The target is an iron-sulfur cluster carrier protein from a termite gut metagenome, perhaps one domain of it: MKQPLFMAFSTQKGGVGKTTFSTLAASYLHYLKNYNVAVIDCDYPQWSIHSMRKREAEQLQTNTYYQNKAVALFESLGKGTYPVICTNPDNDIIARAKEFLSQESTAYDILLFDLPGTINNRGVIEAFLAMDYVFVPISTSRLAMESTLPFIISVNEMKTIYPQISLKNVFLFWNMVDY
The binder is a 76-residue minibinder, which starts as: QPFFLFDDGGNYTVEIEEEETEEETRTRITVYKGDDIFIILVAIAKPLPDGIERITFTFLDANGNILAAFTIEIPR

This is the structural model for those sequences.
Amino acid sequence: MKQPLFMAFSTQKGGVGKTTFSTLAASYLHYLKNYNVAVIDCDYPQWSIHSMRKREAEQLQTNTYYQNKAVALFESLGKGTYPVICTNPDNDIIARAKEFLSQESTAYDILLFDLPGTINNRGVIEAFLAMDYVFVPISTSRLAMESTLPFIISVNEMKTIYPQISLKNVFLFWNMVDY
Amino acid sequence: QPFFLFDDGGNYTVEIEEEETEEETRTRITVYKGDDIFIILVAIAKPLPDGIERITFTFLDANGNILAAFTIEIPR
Repeated sequence: MKQPLFMAFSTQKGGVGKTTFSTLAASYLHYLKNYNVAVIDCDYPQWSIHSMRKREAEQLQTNTYYQNKAVALFESLGKGTYPVICTNPDNDIIARAKEFLSQESTAYDILLFDLPGTINNRGVIEAFLAMDYVFVPISTSRLAMESTLPFIISVNEMKTIYPQISLKNVFLFWNMVDY
Repeated sequence: QPFFLFDDGGNYTVEIEEEETEEETRTRITVYKGDDIFIILVAIAKPLPDGIERITFTFLDANGNILAAFTIEIPR
């Protein structure tokens, strides 16, 4: 049984944050490189990615220019927009993702999770540990360092205790936009 | 040209340039948010005999400084 790659962006900082990275990565891979991508929007209650998708769908209903571009793209690809599935981190995020996959006929290459910024919920921690890759923006601010570094240390300890955790890499990158 | 998740109301503007070489497909994604510029370079390696697709992301600031680079591997 083939399982898609599980990816997540964990925190939001600066002018180009996790939601921007998530949507850029999903859109690039799905539309430009023809991977089968689905997004699990776990950033309750904002659900920013779901809200962006809803606004785009409304715009496509009223704007002929975008309608024509969308039809041409989707006909050429033989597929439509990538699915965006909302979930609440108080639920079992991974169980919901697996339920979605079991109901789909599409063989997805990537599931991209938009996780909430707080890592004090069991569901968020379990989702984080189930990812293949997690991308964590880090800034020079003392507040971001105080929250990010202890979390990374805790993840390394969890990997020691539970060696079957699938998490391959946690990537840190500098937040581009600090004023 | 719109990405379908970008708000035309001015949240972001995206420019995309693509180049193909013998070894890889390279894509430059330039993101404008207000006065800020963010650049993502994406490289998808050409042929992986075992069916693994390797994608390298490089994140740059407006001055071309590398903020992060990482590689994922997607089994096919």

The site on the target is mostly greasy. Helices supply T20, F21, L24, Y28, L32 and M52, strands supply M7, Y133 and F135, and loops add V16, Y35 and F173. Charge is sparse, with K33 and E56 the main examples. Against this the binder sets an N-terminal loop and a five-stranded sheet. F4 and L5 reach Y31 and M52, I16 meets L32, E18 forms a salt bridge with target K33, strand 3 lines up F38, I40, V42 and I44, and F70, I72 and I74 cover the target's strands. Every structure and every verdict here is calculated; nothing has been measured at the bench.

Problem: A69, on strand 5, has no steady contact with the target. What does a larger greasy side chain do there, in A69L?
Solution: The variant is neither a better nor a poorer predicted binder, so the best design so far is still the start. L69 only grazes target F173, even though the pose shifts. The added bulk probably finds too little surface to matter.

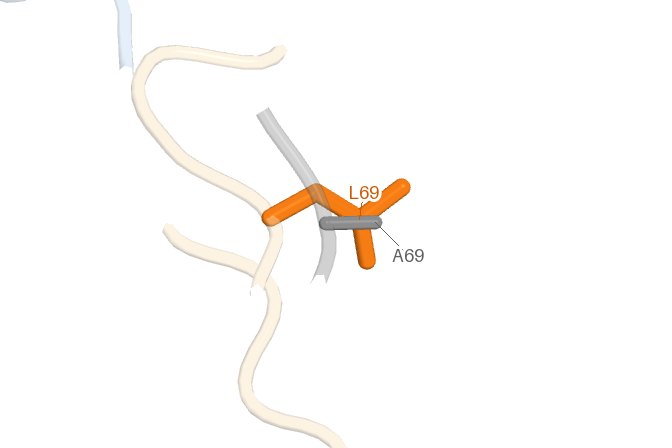
A69L, with the old side chain in gray and the new one in orange; no target residue is close enough to be drawn. Throughout, dashed lines are the polar contacts of just the one model drawn; the description keeps to bonds found in a majority of the models.

Problem: D61 sits in a loop, away from the target. What if its charge goes, in D61S?
Solution: By the score the variant is level, and the best design so far stands. S61 touches nothing either. Elsewhere the contacts trade: F59 gains F173 and L67 gains W174, while I40 lets go of L24. Losing a charge that had no partner on the target plausibly costs little.

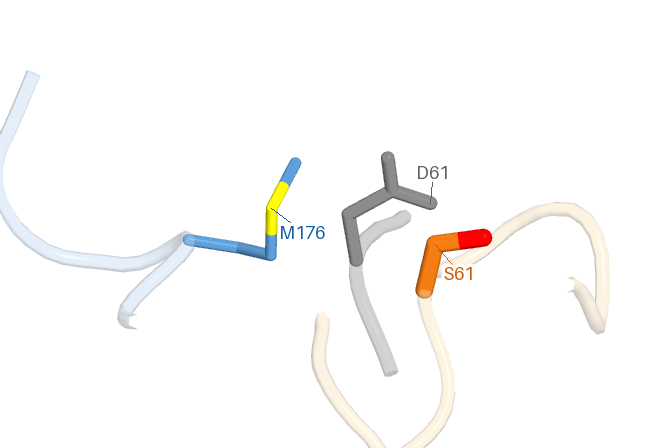
D61S, with target residue M176.

Problem: E18 on strand 1 holds the salt bridge with K33, while D36 on strand 3 has no steady contact. What follows from E18S together with D36E?
Solution: The variant is expected to be a much weaker binder, and neither change is kept. The model no longer settles on a trustworthy arrangement, so no new contacts can be read. Serine has no charge to offer K33, which may contribute, but the two changes are not separated.

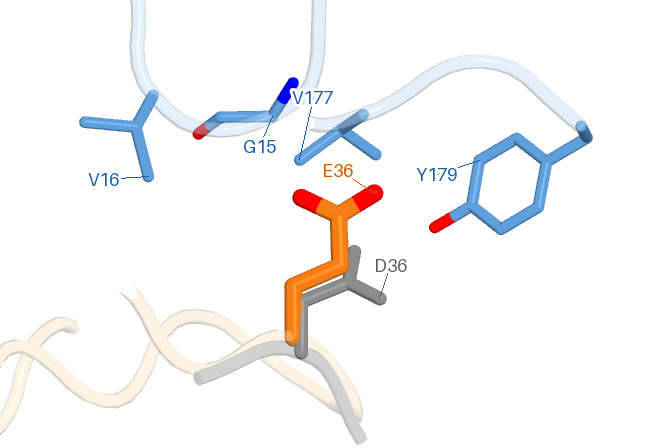
D36E, laid onto the earlier design's pose, with target residues G15, V16, V177 and Y179.

Problem: I16 on strand 1 packs against L32, and L67 on strand 5 against M176. How does the design take I16Q with L67A?
Solution: The modelled interface deteriorates badly, and the best design so far is unchanged. Its placement can't be trusted, so the new contacts are unknown. Both changes cut back greasy surface, one by polarity and one by size, which fits the fall without showing which matters more.

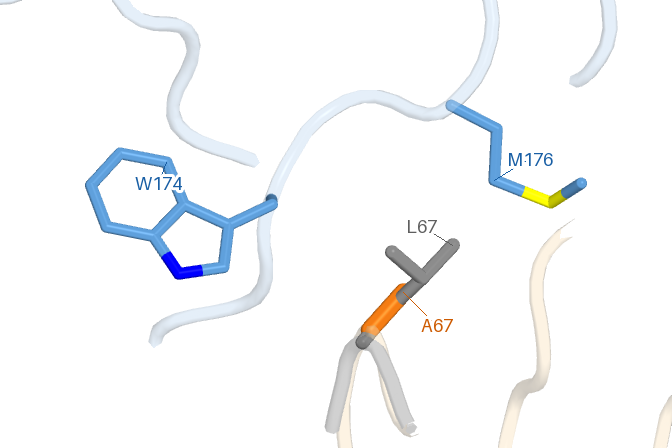
L67A, laid onto the earlier design's pose, with target residues W174 and M176.

Problem: D8, in the N-terminal loop, lightly touches Q59; T71, on strand 5, lightly touches Y133 and F171. What if both become greasy, in D8V and T71I?
Solution: This is a poorer predicted binder, plainly though not drastically, and both changes are dropped. The variant has no reliable pose to inspect. The contacts beforehand were so slight that they do not explain the loss.

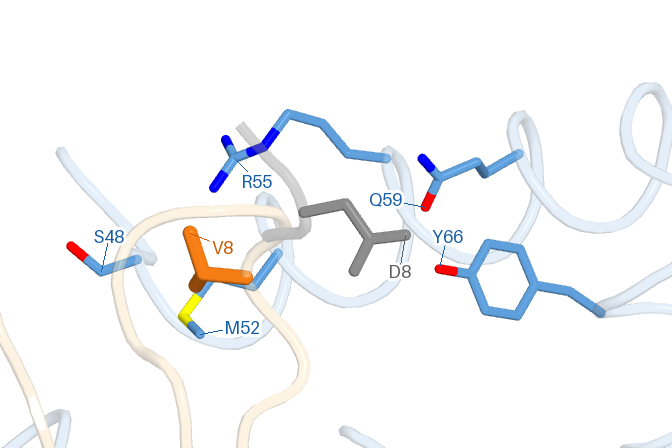
D8V, laid onto the earlier design's pose, with target residues S48, M52, R55, Q59 and Y66.

Problem: F3 in the loop packs against L32, and V42 on strand 3 against Y28. What happens with F3R and V42M?
Solution: The variant is far inferior by the score, and the best design so far carries on without it. Again the predicted complex is too uncertain to read. Arginine puts a charge where a ring met greasy L32, a likely handicap, though V42M may share the blame.

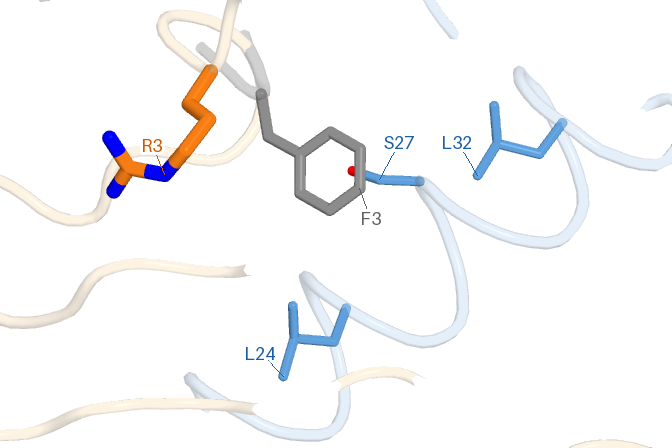
F3R, with target residues L24, S27 and L32.

Problem: E18 returns, this time as E18Q, which keeps much the same size but loses the charge. Alongside it comes I29F, on strand 2, where I29 packs against Y28. Does the pair hold?
Solution: It is expected to bind much more weakly, and neither change is adopted. No dependable arrangement emerges. A neutral side chain cannot keep the salt bridge with K33, a possible reason, but the bulkier F29 is an equally open suspect.

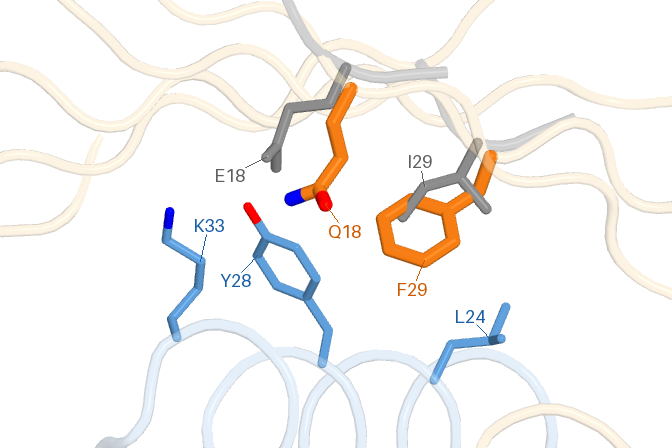
I29F and E18Q, with target residues L24, Y28 and K33.

Problem: L67 packs against M176. What does a polar side chain do there on its own, in L67Q?
Solution: Nothing much changes in the prediction, and the best design so far keeps its leucine. Q67 moves to W174 and F59 picks up F173, while V31 and I40 both lose L24. The gains and losses may roughly cancel, so this position seems to accept polarity.

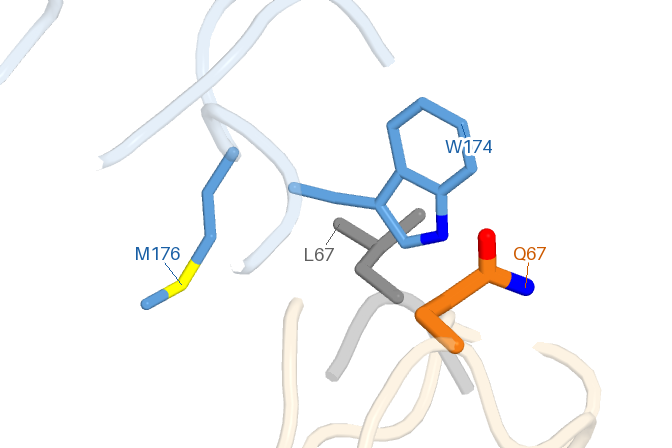
L67Q, with target residues W174 and M176.

Problem: F59, on strand 4, packs against F21. What if the ring gives way to a smaller, still greasy side chain, in F59I?
Solution: The variant is a better predicted binder and becomes the best design so far. I59 still packs against F21, and now I40 and F70 reach F21 too, while Y12 gains a hydrogen bond to T23. F38 loses its hold on F21. A smaller side chain may leave room for these neighbors.

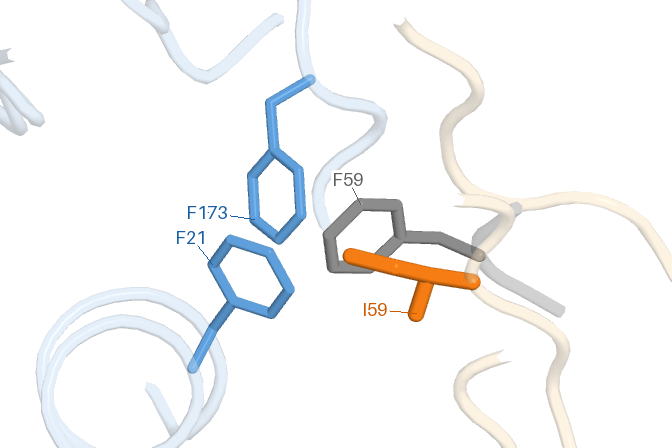
F59I, with target residues F21 and F173.

Problem: With I59 in place, the surroundings have shifted. Does A69L now behave differently?
Solution: It does not: the score barely moves, and A69 stays. L69 only brushes F171, and the salt bridge between binder D8 and target R55 disappears without a visible penalty. The leucine still seems to lack a real partner.

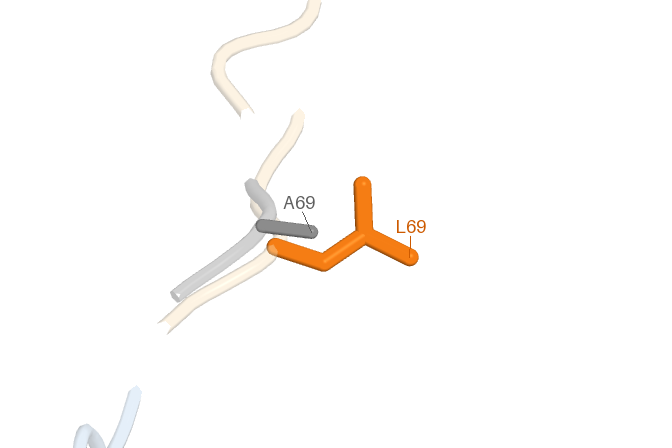
A69L in the design carrying I59; no target residue is close enough to be drawn.

Problem: On strand 3, F38 now has no steady contact, while I40 packs against F21 and L24. What do two more polar side chains do, in F38Y and I40T?
Solution: The modelled interface improves greatly, and both changes join F59I in the best design so far. Y38 merely skims V16 and T20, and T40 touches nothing. Instead the pose shifts: I39 takes up T20 and F21, and I29 gains L32, though D8 and Y12 lose contacts. Neighboring side chains on a strand point to opposite sides, so polarity at 38 and 40 may favor turning I39 toward the target. The two changes' shares remain unknown.

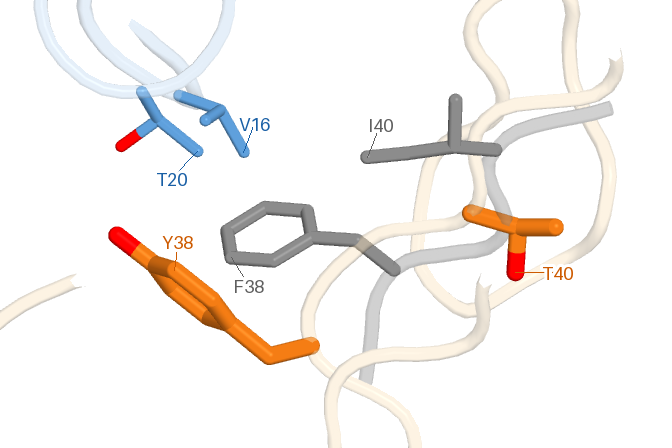
F38Y and I40T, with the old binder laid onto the new pose and target residues V16 and T20.

Problem: Strand 4's R54 has no steady contact, and strand 5's I74 packs against Y35. What do two mild changes, R54K and I74V, bring?
Solution: By the score the variant is a match for its parent, which remains the best design so far. K54 is still free of the target, and V74 keeps Y35 while adding I110. Charge and greasiness are both preserved, which likely explains the calm.

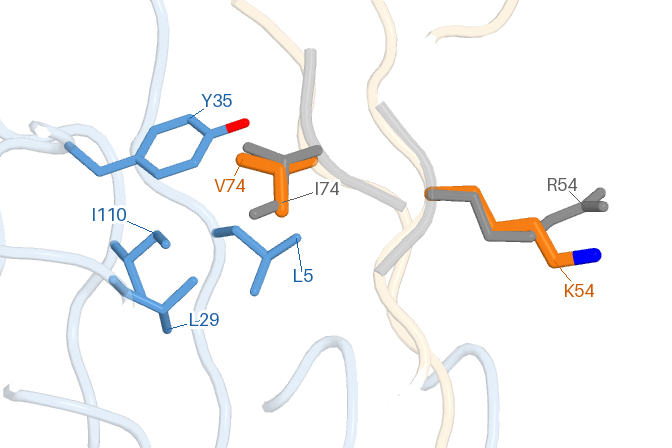
I74V and R54K, with target residues L5, L29, Y35 and I110.

Problem: F70 packs against F9, F135 and F173, beside A69, which grazes F173. What if both shrink, in A69G and F70L?
Solution: The prediction holds steady, and neither change is carried forward. L70 keeps F135, gives up F9 and F173, and gains F171. Nearby, F3 gains a backbone hydrogen bond to E56, while L67 loses F21. A greasy side chain without a ring still appears to suit position 70.

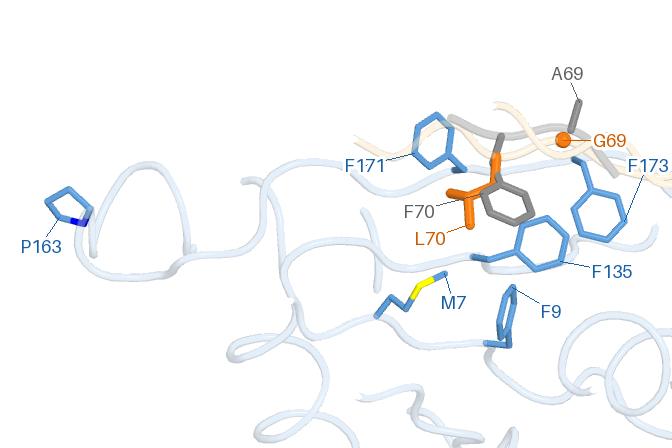
F70L and A69G, with target residues M7, F9, F135, P163, F171 and F173.

Problem: L5, in the loop, packs against M52. Does an aromatic ring serve as well, in L5F, with I74V alongside?
Solution: It serves about equally; the variant is no better and no worse a predicted binder, and the best design so far stays put. F5 still packs against M52, and V74 again covers Y35 and I110. Both positions stay greasy, which is probably what counts.

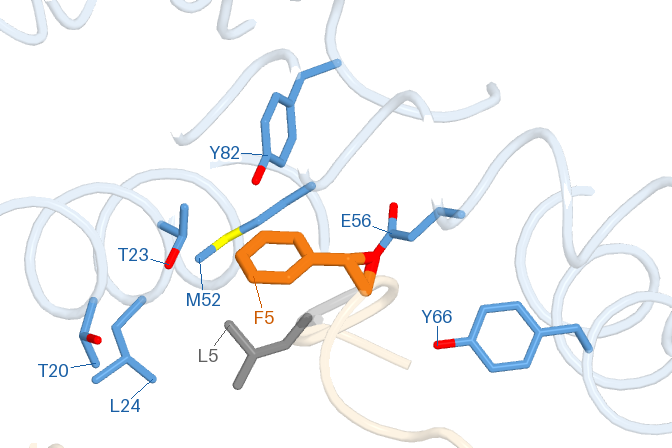
L5F, with target residues T20, T23, L24, M52, E56, Y66 and Y82.

Problem: E53, on strand 4, now has a salt bridge with K33 and a hydrogen bond to Y35. What if it turns greasy, in E53I, with T71V on strand 5?
Solution: Surprisingly, the score hardly stirs, and the best design so far keeps E53 and T71. I53 just grazes Y35, so both polar links are gone. V71 touches Y133, F135 and F171 lightly, and L5, I72 and I74 gain contacts. These greasy gains may offset the loss.

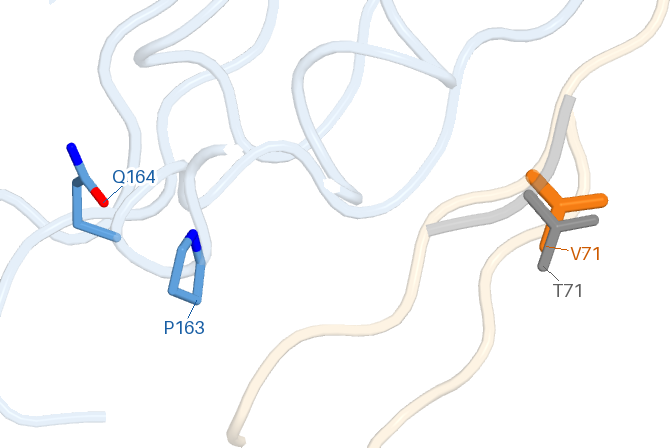
T71V, with target residues P163 and Q164.

Problem: F4 packs against Y31, and L67 now against V16 and F21. What do two tryptophans add, in F4W and L67W?
Solution: No net gain is predicted, and neither is kept. W4 swaps Y31 for S27. W67 holds F21 and adds G17, F173 and M176, but I39 loses F21. More aromatic surface at one spot seems to be paid for at another.

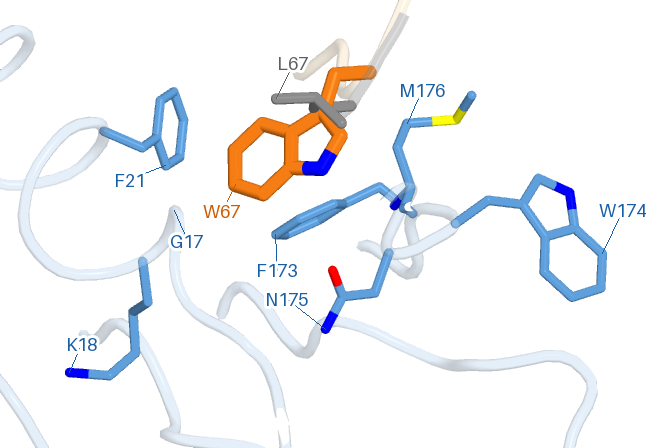
L67W, with target residues G17, K18, F21, F173, W174, N175 and M176.

Problem: Q1, at the very start of the chain, lightly touches K69. Does a smaller polar residue matter, in Q1S?
Solution: Hardly: the variant is on a par by the score, and Q1 remains. S1 trades the slight touch on K69 for equally slight ones on E56 and Y66. So loose an end probably contributes little.

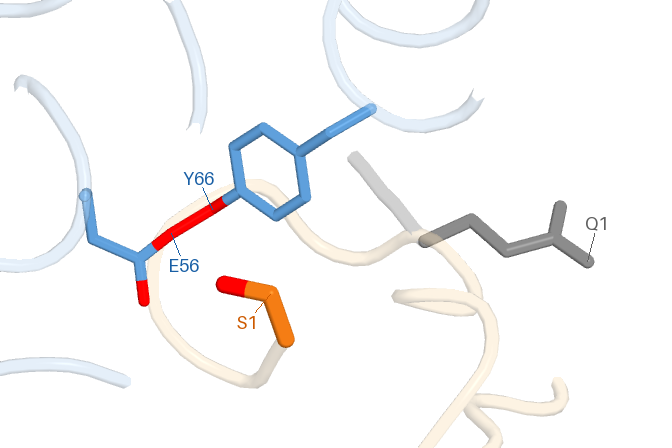
Q1S, with the old binder laid onto the new pose and target residues E56 and Y66.

The overall best is therefore the start plus F59I, F38Y and I40T, expected to be a far stronger binder than the start: QPFFLFDDGGNYTVEIEEEETEEETRTRITVYKGDDIYITLVAIAKPLPDGIERITFTILDANGNILAAFTIEIPR

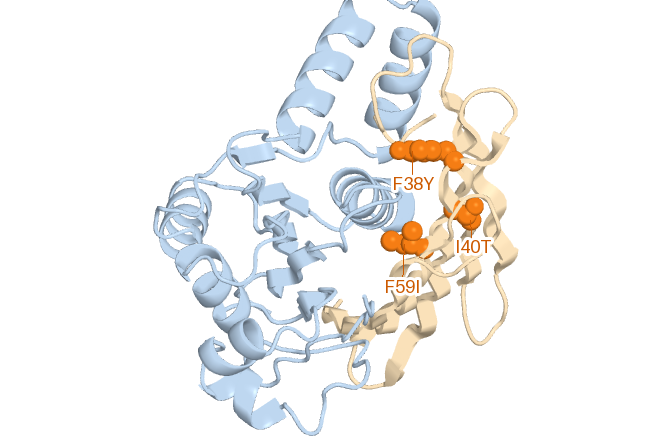
The whole final complex, with the target in pale blue, the binder in pale orange, and the side chains that differ from the start as orange spheres.

What does this target want from a binder? The predictions favor a greasy face on strand 3, where I39, L41 and A43 meet V16, T20, F21, L24 and Y28, with polar Y38 and T40 alternating with them. They favor isoleucine over phenylalanine at 59, against F21. I16 and I29 cover L32 and Y28; the variants that altered them fell sharply, but always with a second change.

Positions 4, 5, 70 and 74 want greasy side chains, and the exact shape looks flexible: W4, F5, L70 and V74 all hold level. Position 67 accepts leucine, glutamine or tryptophan, and alanine there was tried only alongside I16Q.

An acid facing K33 makes chemical sense, yet the evidence is mixed. Both variants that neutralized E18 fell far, each with a partner change, whereas E53I with T71V cost nothing. Be wary, then, of charge at position 3 and polarity at 16, though neither was tested alone, and expect little from enlarging A69 or adjusting Q1.